# Mutating a nanobody against a Bacillaceae HD domain-containing protein

The site on this HD domain-containing protein from Bacillaceae posed a mixed chemical problem: an extended N-terminal strand offered backbone hydrogen bonds, while a nearby helix placed aliphatic side chains beside an acidic one. All structures and outcomes were computed, so every statement about binding is a prediction.

Target: MANEQVLTAQQVIDKAREYLSAEHIQFIERAYEYAENAHKEQYRKSGEPYIIHPIQVAGILVDLEMDPSTIAGGFLHDVVEDTDVTLQDLKRAF

Starting nanobody: QVQLVESGGGSVQAGGSLRLSCAASGSTFADLAFGWYRQAPGKQRELVAAILSNGATYYADFVKGRFTISRDNAKNTVYLQMNSLKPEDTAVYYCKAVKLEEGDPPSLVSYWGQGTQVTVSS

A model of the two together, with the target as the first chain:
Amino acid sequence: MANEQVLTAQQVIDKAREYLSAEHIQFIERAYEYAENAHKEQYRKSGEPYIIHPIQVAGILVDLEMDPSTIAGGFLHDVVEDTDVTLQDLKRAF
Amino acid sequence: QVQLVESGGGSVQAGGSLRLSCAASGSTFADLAFGWYRQAPGKQRELVAAILSNGATYYADFVKGRFTISRDNAKNTVYLQMNSLKPEDTAVYYCKAVKLEEGDPPSLVSYWGQGTQVTVSS
């Protein structure tokens, strides 16, 4: 059995709404917005915005029906390694 | 097209152990993420454990350290080691694989196995 789902930030968040509360969705949305801003001027070799990578990770986690903290971690997993954001900055925001 | 075959289910007394296997074929195994799910009669299917392509693992709270998910890329197999089994663990256990398909935008395709029965008697 196979199902296919398109991976945009909106589709990932909409899928999460099927099993998470509005409060948890707001938390995930804050994580996405933070990651998008942190990666704002980064691009892949193909010219696509770098934020596409965290969206793919979070999409997999939502498809697996993970908890909100794990999904937020998916959006944020490269922020410290790939941007000017420090662990201290992230800890303050979350 | 990914195909998943679960095995290792069976009957065991409370406190016992079982190891479930999920053999995958039809795509590059190392690129897949996997989850084990269970469904008891009259209940909704629930996530038990997941393992990502990079090896990161996640567990449902009810597992409480009793189960371990792992993958063996050489054998194209994902395992669920289940220890300290309880009667409430009785269910059909399903393996799920998730594949990232490249595109603009990219997409996810998920695949399910047929399930393997686990029965834990007191």

Both chains are numbered sequentially, without an antibody scheme. Residues are the nanobody's unless assigned to the target. Each mutant was built on, and compared with, the best design so far.

## Ala33Asn and Glu102Asp

Ala33 in CDR1 grazed target Ile60 and Leu64, while Glu102 in CDR3 had no lasting contact. Computed binding went up, and both mutations were carried forward. Asn33 rested against target Ile60, Asp102 stayed free, and Tyr58 lost target Leu61. Fuller packing at 33 may have helped, but neither mutation was tested alone.

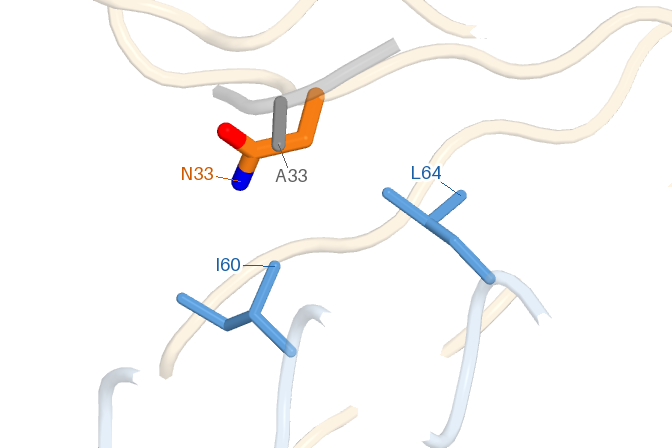
Ala33Asn beside target Ile60 and Leu64, with the old side chain gray, the new one orange and target residues blue. Each close-up shows one of several predicted models, with close polar atoms joined by dashes; the description keeps to bonds found in a majority of the models.

## Leu100Ser and Leu108Gly

In CDR3, Leu100 lay against target Gln56. Leu108 paired its backbone with target Gln5 and touched target Leu7, Gly59, Ile60 and Asp63. The modelled interface deteriorated sharply. No reliable binding mode emerged, probably because too much nonpolar surface had been removed.

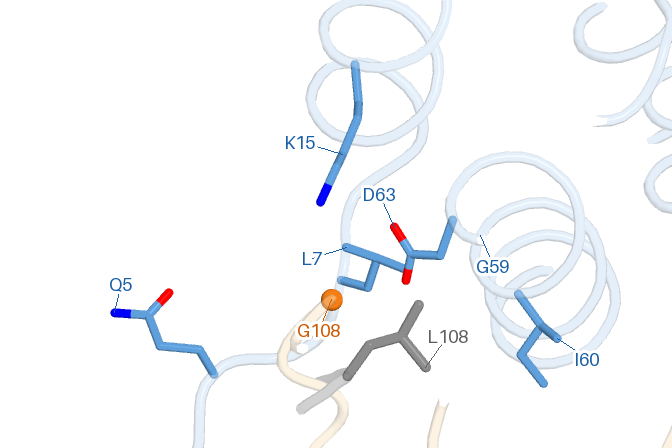
Leu108Gly with target Gln5, Leu7, Gly59, Ile60 and Asp63.

## Gly35Ile and Pro106Met

Gly35 in CDR1 skimmed target Leu64. Pro106 in CDR3 touched target Leu7 and Gln56, sharing a backbone hydrogen bond with the former. The pair was predicted to be strongly deleterious. The nanobody's placement became uncertain, perhaps through crowding at 35 or lost loop rigidity.

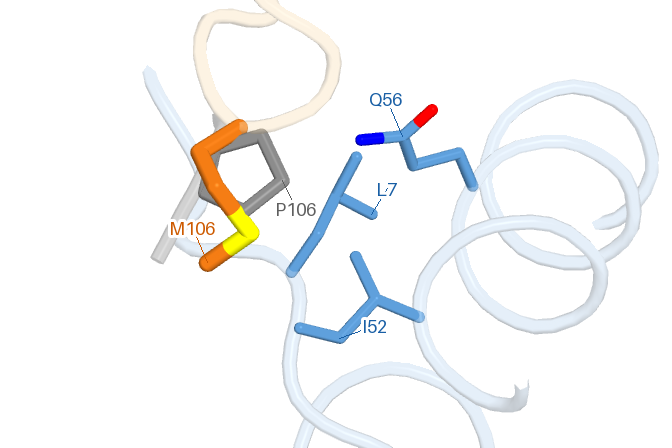
Pro106Met overlaid on the earlier pose, with target Leu7, Ile52 and Gln56.

## Leu52Tyr and Val109His

Leu52 in CDR2 brushed target Ile60, Leu61 and Leu64; Val109 in CDR3 met target Ala2 and Glu4. Computed binding fell steeply. No dependable complex was found, and either larger, more polar ring may have fitted poorly.

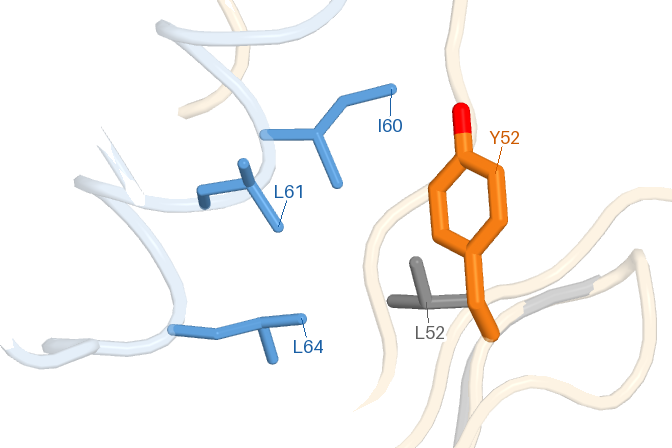
Leu52Tyr overlaid on the earlier pose, with target Ile60, Leu61 and Leu64.

## Ser107Asn and Ser110Tyr

In CDR3, Ser107 hydrogen-bonded to target Glu4, and Ser110 paired its backbone with target Asn3. The mutant was predicted to be neutral and was not kept. Asn107 traded its bond for contact with target Val6, while Tyr110 kept the pairing and lay against target Asn3, Gln5 and Asp63. Framework Tyr37 moved its hydrogen bond from the backbone of target Leu64 to that of Asp63. Gains and losses may have cancelled.

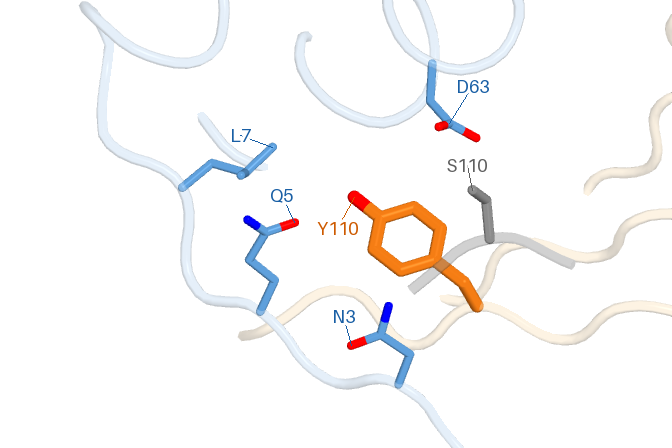
Ser110Tyr with target Asn3, Gln5, Leu7 and Asp63.

## Ala50Tyr and Ser110His

Ala50 in CDR2 lightly touched target Leu64 and Met66, and Ser110 bonded to target Asn3 through its backbone. These mutations were expected to hurt badly. The complex could not be modelled with confidence. Since position 110 had accepted a ring, crowding at 50 seemed the likelier cause.

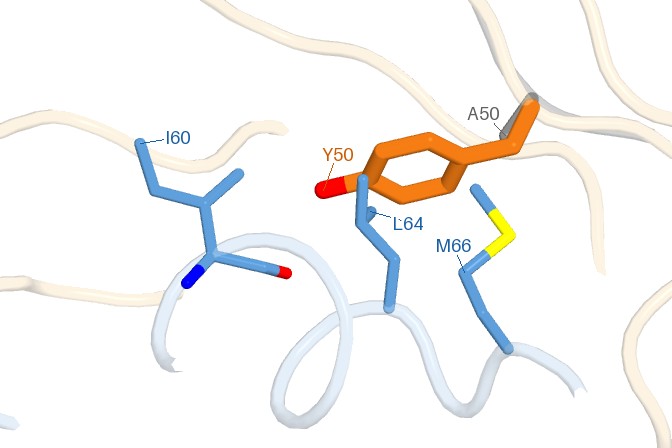
Ala50Tyr overlaid on the earlier pose, with target Ile60, Leu64 and Met66.

## Ala50Asp and Tyr111Phe

Ala50 bordered target Leu64 and Met66, while Tyr111 in CDR3 leaned on target Ala2. Computed binding dropped far, leaving no trustworthy arrangement of the chains. A carboxylate among nonpolar groups was plausibly costlier than a missing hydroxyl.

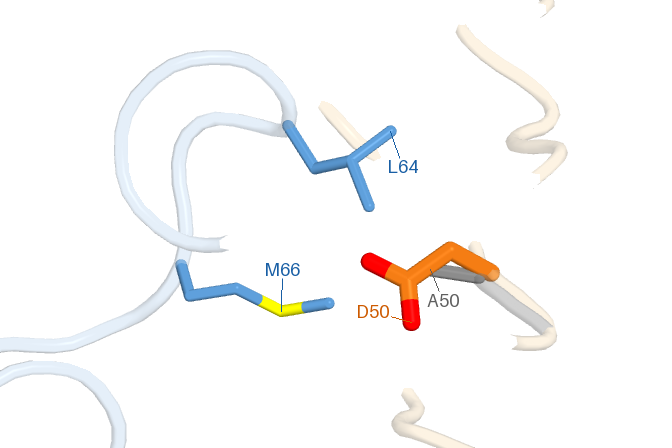
Ala50Asp overlaid on the earlier pose, with target Leu64 and Met66.

## Tyr58His and Ser110Gln

Tyr58 in CDR2 rested on target Met66 and Thr70; Ser110 offered only its backbone bond to target Asn3. The modelled interface improved, and this mutant became the best design so far.

His58 hydrogen-bonded to the backbone of target Glu65 and lay against that residue and Met66. Gln110 kept the pairing and added a hydrogen bond to target Asp63. Tyr37 switched to the backbone of target Asp63, framework Leu47 met target Glu65, and Ala50 settled on target Leu64, while Lys96 and Val98 each lost a contact with target Asp63. The same shifts had accompanied Ser107Asn and Ser110Tyr without benefit, so the bonds from His58 and Gln110 were the likelier explanation, though their shares were unresolved.

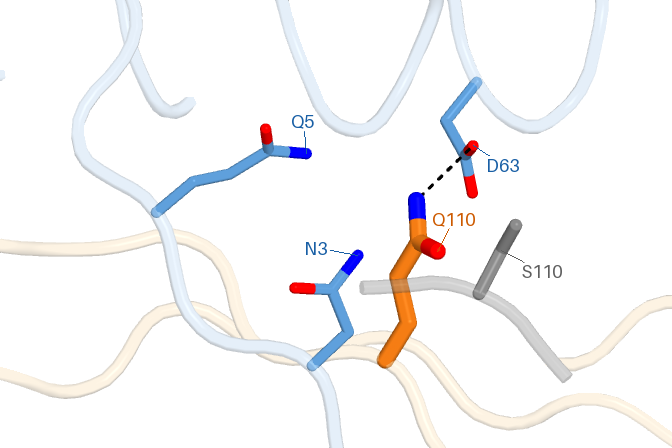
Ser110Gln with target Asn3, Gln5 and Asp63.

## Asp104Glu and Leu108Tyr

Asp104 in CDR3 formed a salt bridge with target Arg44 and hydrogen bonds with target Ser46. Leu108 now touched target Gly59 and Ile60, still paired with target Gln5. Computed binding was essentially unchanged, and neither mutation was retained. Glu104 kept the bridge but lost the bond to the serine's backbone. Tyr108 reached target Leu7 and bonded to target Asp63 as Gln110 released it, suggesting an even exchange.

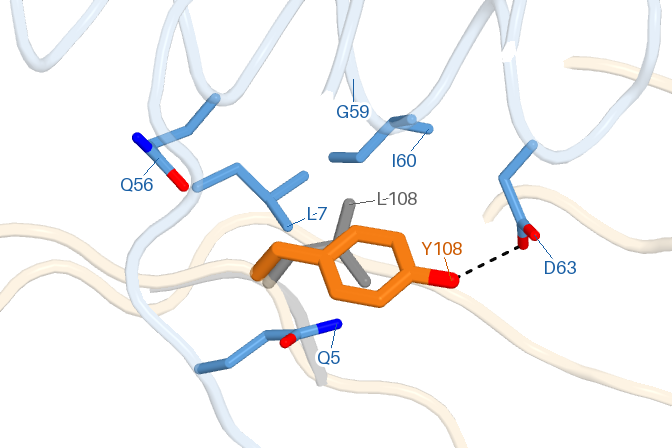
Leu108Tyr with target Gln5, Leu7, Gln56, Gly59, Ile60 and Asp63.

## Ala50Tyr and Lys96Arg

Ala50 sat against target Leu64, and Lys96 in CDR3 formed a salt bridge with target Asp63. A severe loss of binding was predicted, with no credible docking. Arginine preserved the charge, and Tyr50 had already accompanied such a loss, which again suggested limited room at 50.

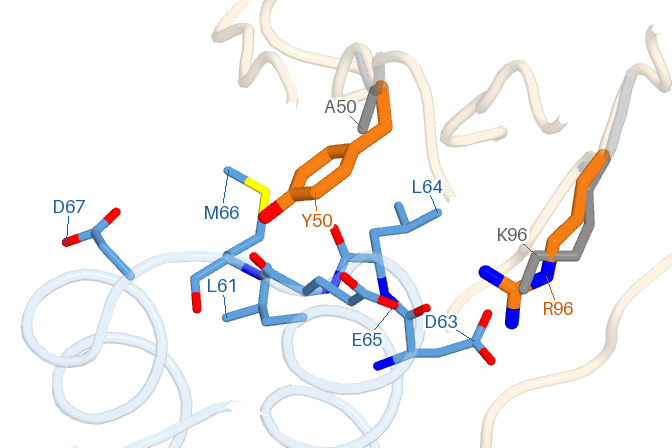
Lys96Arg and Ala50Tyr overlaid on the earlier pose, with target Leu61, Asp63, Leu64 and Met66.

## Pro106Leu and Tyr111His

Pro106 now nestled among target Arg44, Ile52, His53 and Gln56, and Tyr111 touched target Ala2. The modelled interface deteriorated greatly. Leu106 lost target Gln56, His111 made no persistent contact, and the bonds from Ser107 to target Glu4 and Leu108 to target Gln5 disappeared. Proline may have held the loop in shape for strand pairing, although His111 could also have loosened it.

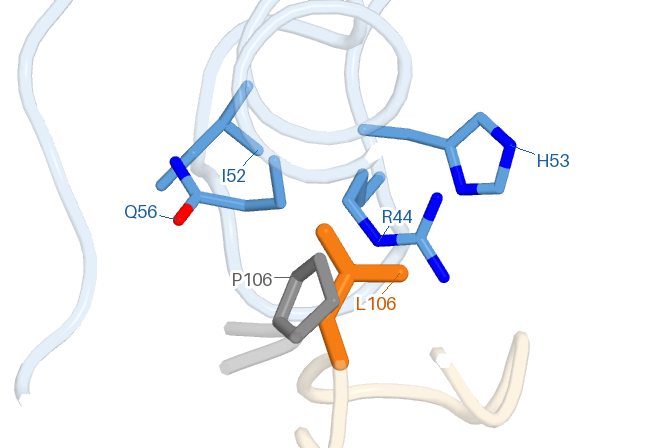
Pro106Leu with target Arg44, Ile52, His53 and Gln56.

## Gly35Asp and Gly103Ala

Gly35 lay just within reach of target Leu64, and the backbone of Gly103 in CDR3 hydrogen-bonded to target Arg44. The combination was predicted to be highly deleterious. No convincing complex formed in the model. As with isoleucine, position 35 may have lacked space, though alanine could also have strained the loop.

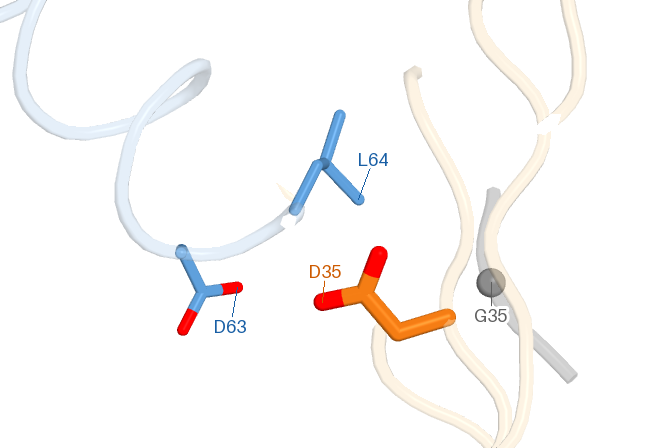
Gly35Asp with target Asp63 and Leu64.

## Leu108Ile and Gln110His

Leu108 contacted target Gly59 and Ile60, and Gln110 bonded to target Asp63. The mutations were expected neither to help nor to hurt, and were set aside. Both backbone pairings survived. Ile108 added target Leu7 and Gln56, while His110 bonded to target Gln5 instead. Both positions apparently tolerated some variety.

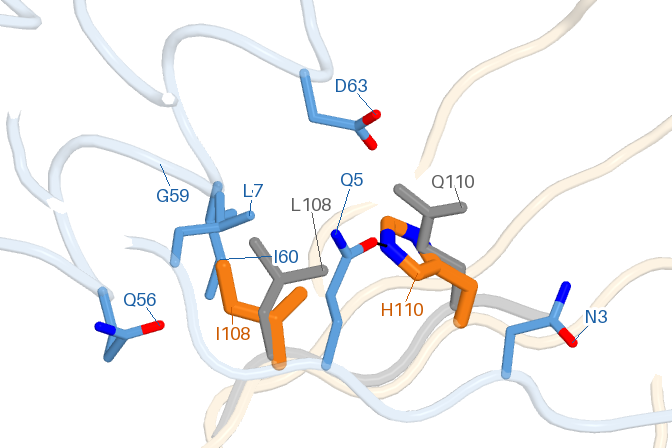
Leu108Ile and Gln110His with target Asn3, Gln5, Leu7, Gly59, Ile60 and Asp63.

## Leu52Asn and Asp102Asn

Leu52 now lay against target Leu61 and Met66, while Asp102 only grazed target Arg44. Computed binding went down drastically, and the nanobody found no well-defined position. A polar amide probably suited the hydrophobic patch poorly, although the lost charge at 102 may have mattered.

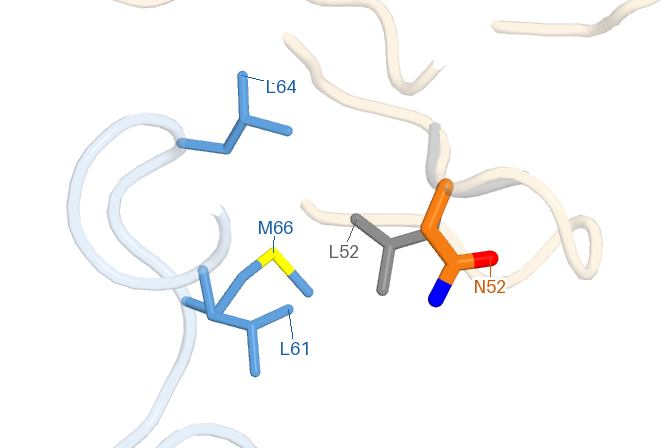
Leu52Asn overlaid on the earlier pose, with target Leu61, Leu64 and Met66.

## Asn33Val and Gly103Gln

Asn33 touched target Ile60, and Gly103 bonded through its backbone to target Arg44. This mutant was expected to hurt binding greatly. Val33 added target Leu64 and Gln103 kept the bond, but Pro105 lost target Glu48, Leu108 lost target Gly59, and Gln110 released target Asp63. CDR3 may have shifted, though the contacts did not explain so large a drop.

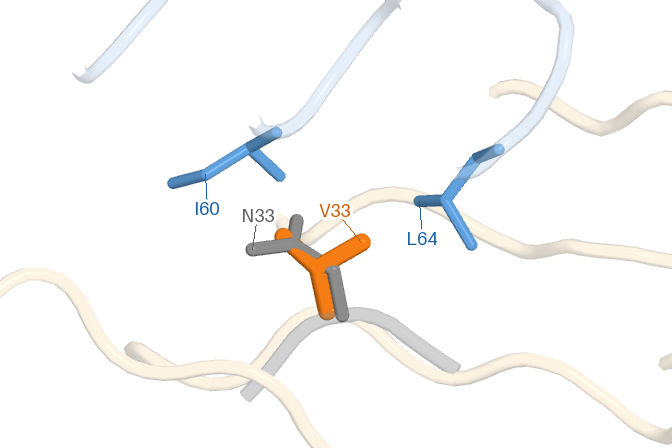
Asn33Val with target Ile60 and Leu64.

## Gly103Phe and Tyr111Trp

Gly103 held its bond to target Arg44, and Tyr111 rested on target Ala2. Computed binding went down. Both contacts persisted and Leu108 gained target Leu7 and Gln56, but Gln110 lost its bond to target Asp63. Every replacement of Gly103 accompanied a decline, possibly because the loop needed glycine's backbone freedom.

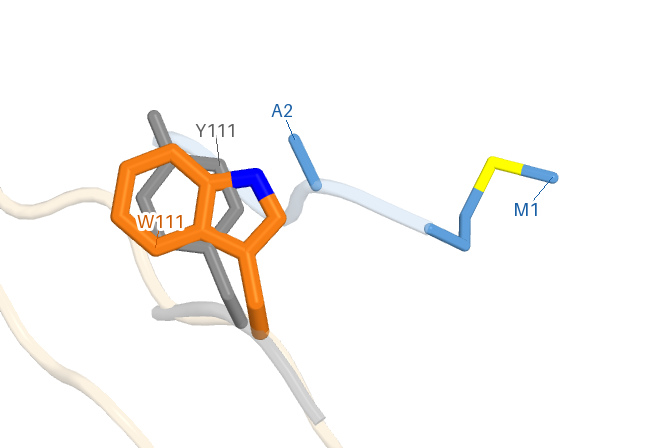
Tyr111Trp with target Met1 and Ala2.

## Val98Pro and Asp102Glu

Val98 in CDR3 sat against target Ile60, and Asp102 lay at the edge of target Arg44. The modelled interface deteriorated severely, with no reliable placement. Glu102 had been tolerated in the starting design, pointing to proline, which lacks a backbone NH and could have distorted the base of the loop.

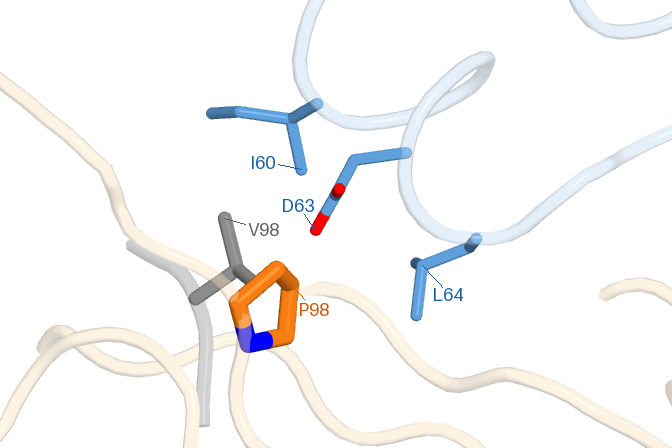
Val98Pro with target Ile60, Asp63 and Leu64.

## The resulting design

The best design overall carried Ala33Asn, Tyr58His, Glu102Asp and Ser110Gln. Its computed binding was far better than that of the starting nanobody, and its interface was modelled with moderate confidence.

Final nanobody: QVQLVESGGGSVQAGGSLRLSCAASGSTFADLNFGWYRQAPGKQRELVAAILSNGATHYADFVKGRFTISRDNAKNTVYLQMNSLKPEDTAVYYCKAVKLEDGDPPSLVQYWGQGTQVTVSS

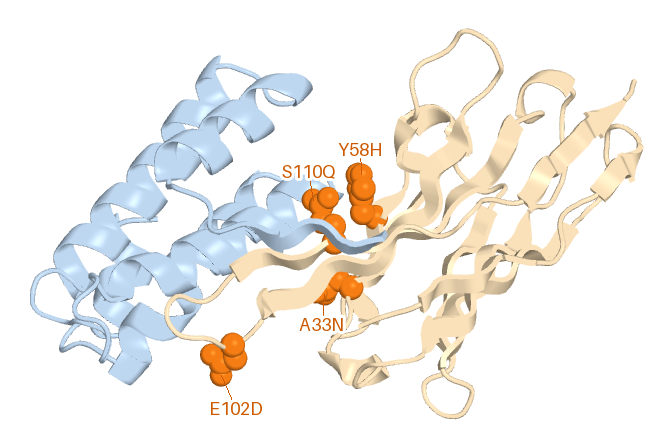
The final complex, with the target pale blue, the nanobody pale orange and side chains that differ from the start as orange spheres.

## What the predictions favor

Because mutations came in pairs, preferences at single positions remained inferences. The predictions favored a CDR3 paired with the target's N-terminal strand through the backbones of 108 and 110, with a sizeable hydrophobic side chain at 108 and Tyr111 against target Ala2. Gly103, an acidic residue at 104 and Pro106 engaged the region around target Arg44.

Target Asp63 was best met by the charge of Lys96 and hydrogen bonds from Tyr37 and Gln110, and the backbone of target Glu65 by His58. The target's nonpolar Ile60, Leu61, Leu64 and Met66 suited Asn33 alongside compact Ala50 and aliphatic Leu52 and Val98.

The predictions argued against bulk or charge at 35 and 50, polar replacements at 52, proline at 98, shrinking both leucines at 100 and 108, and replacing Gly103, Pro106 or Tyr111.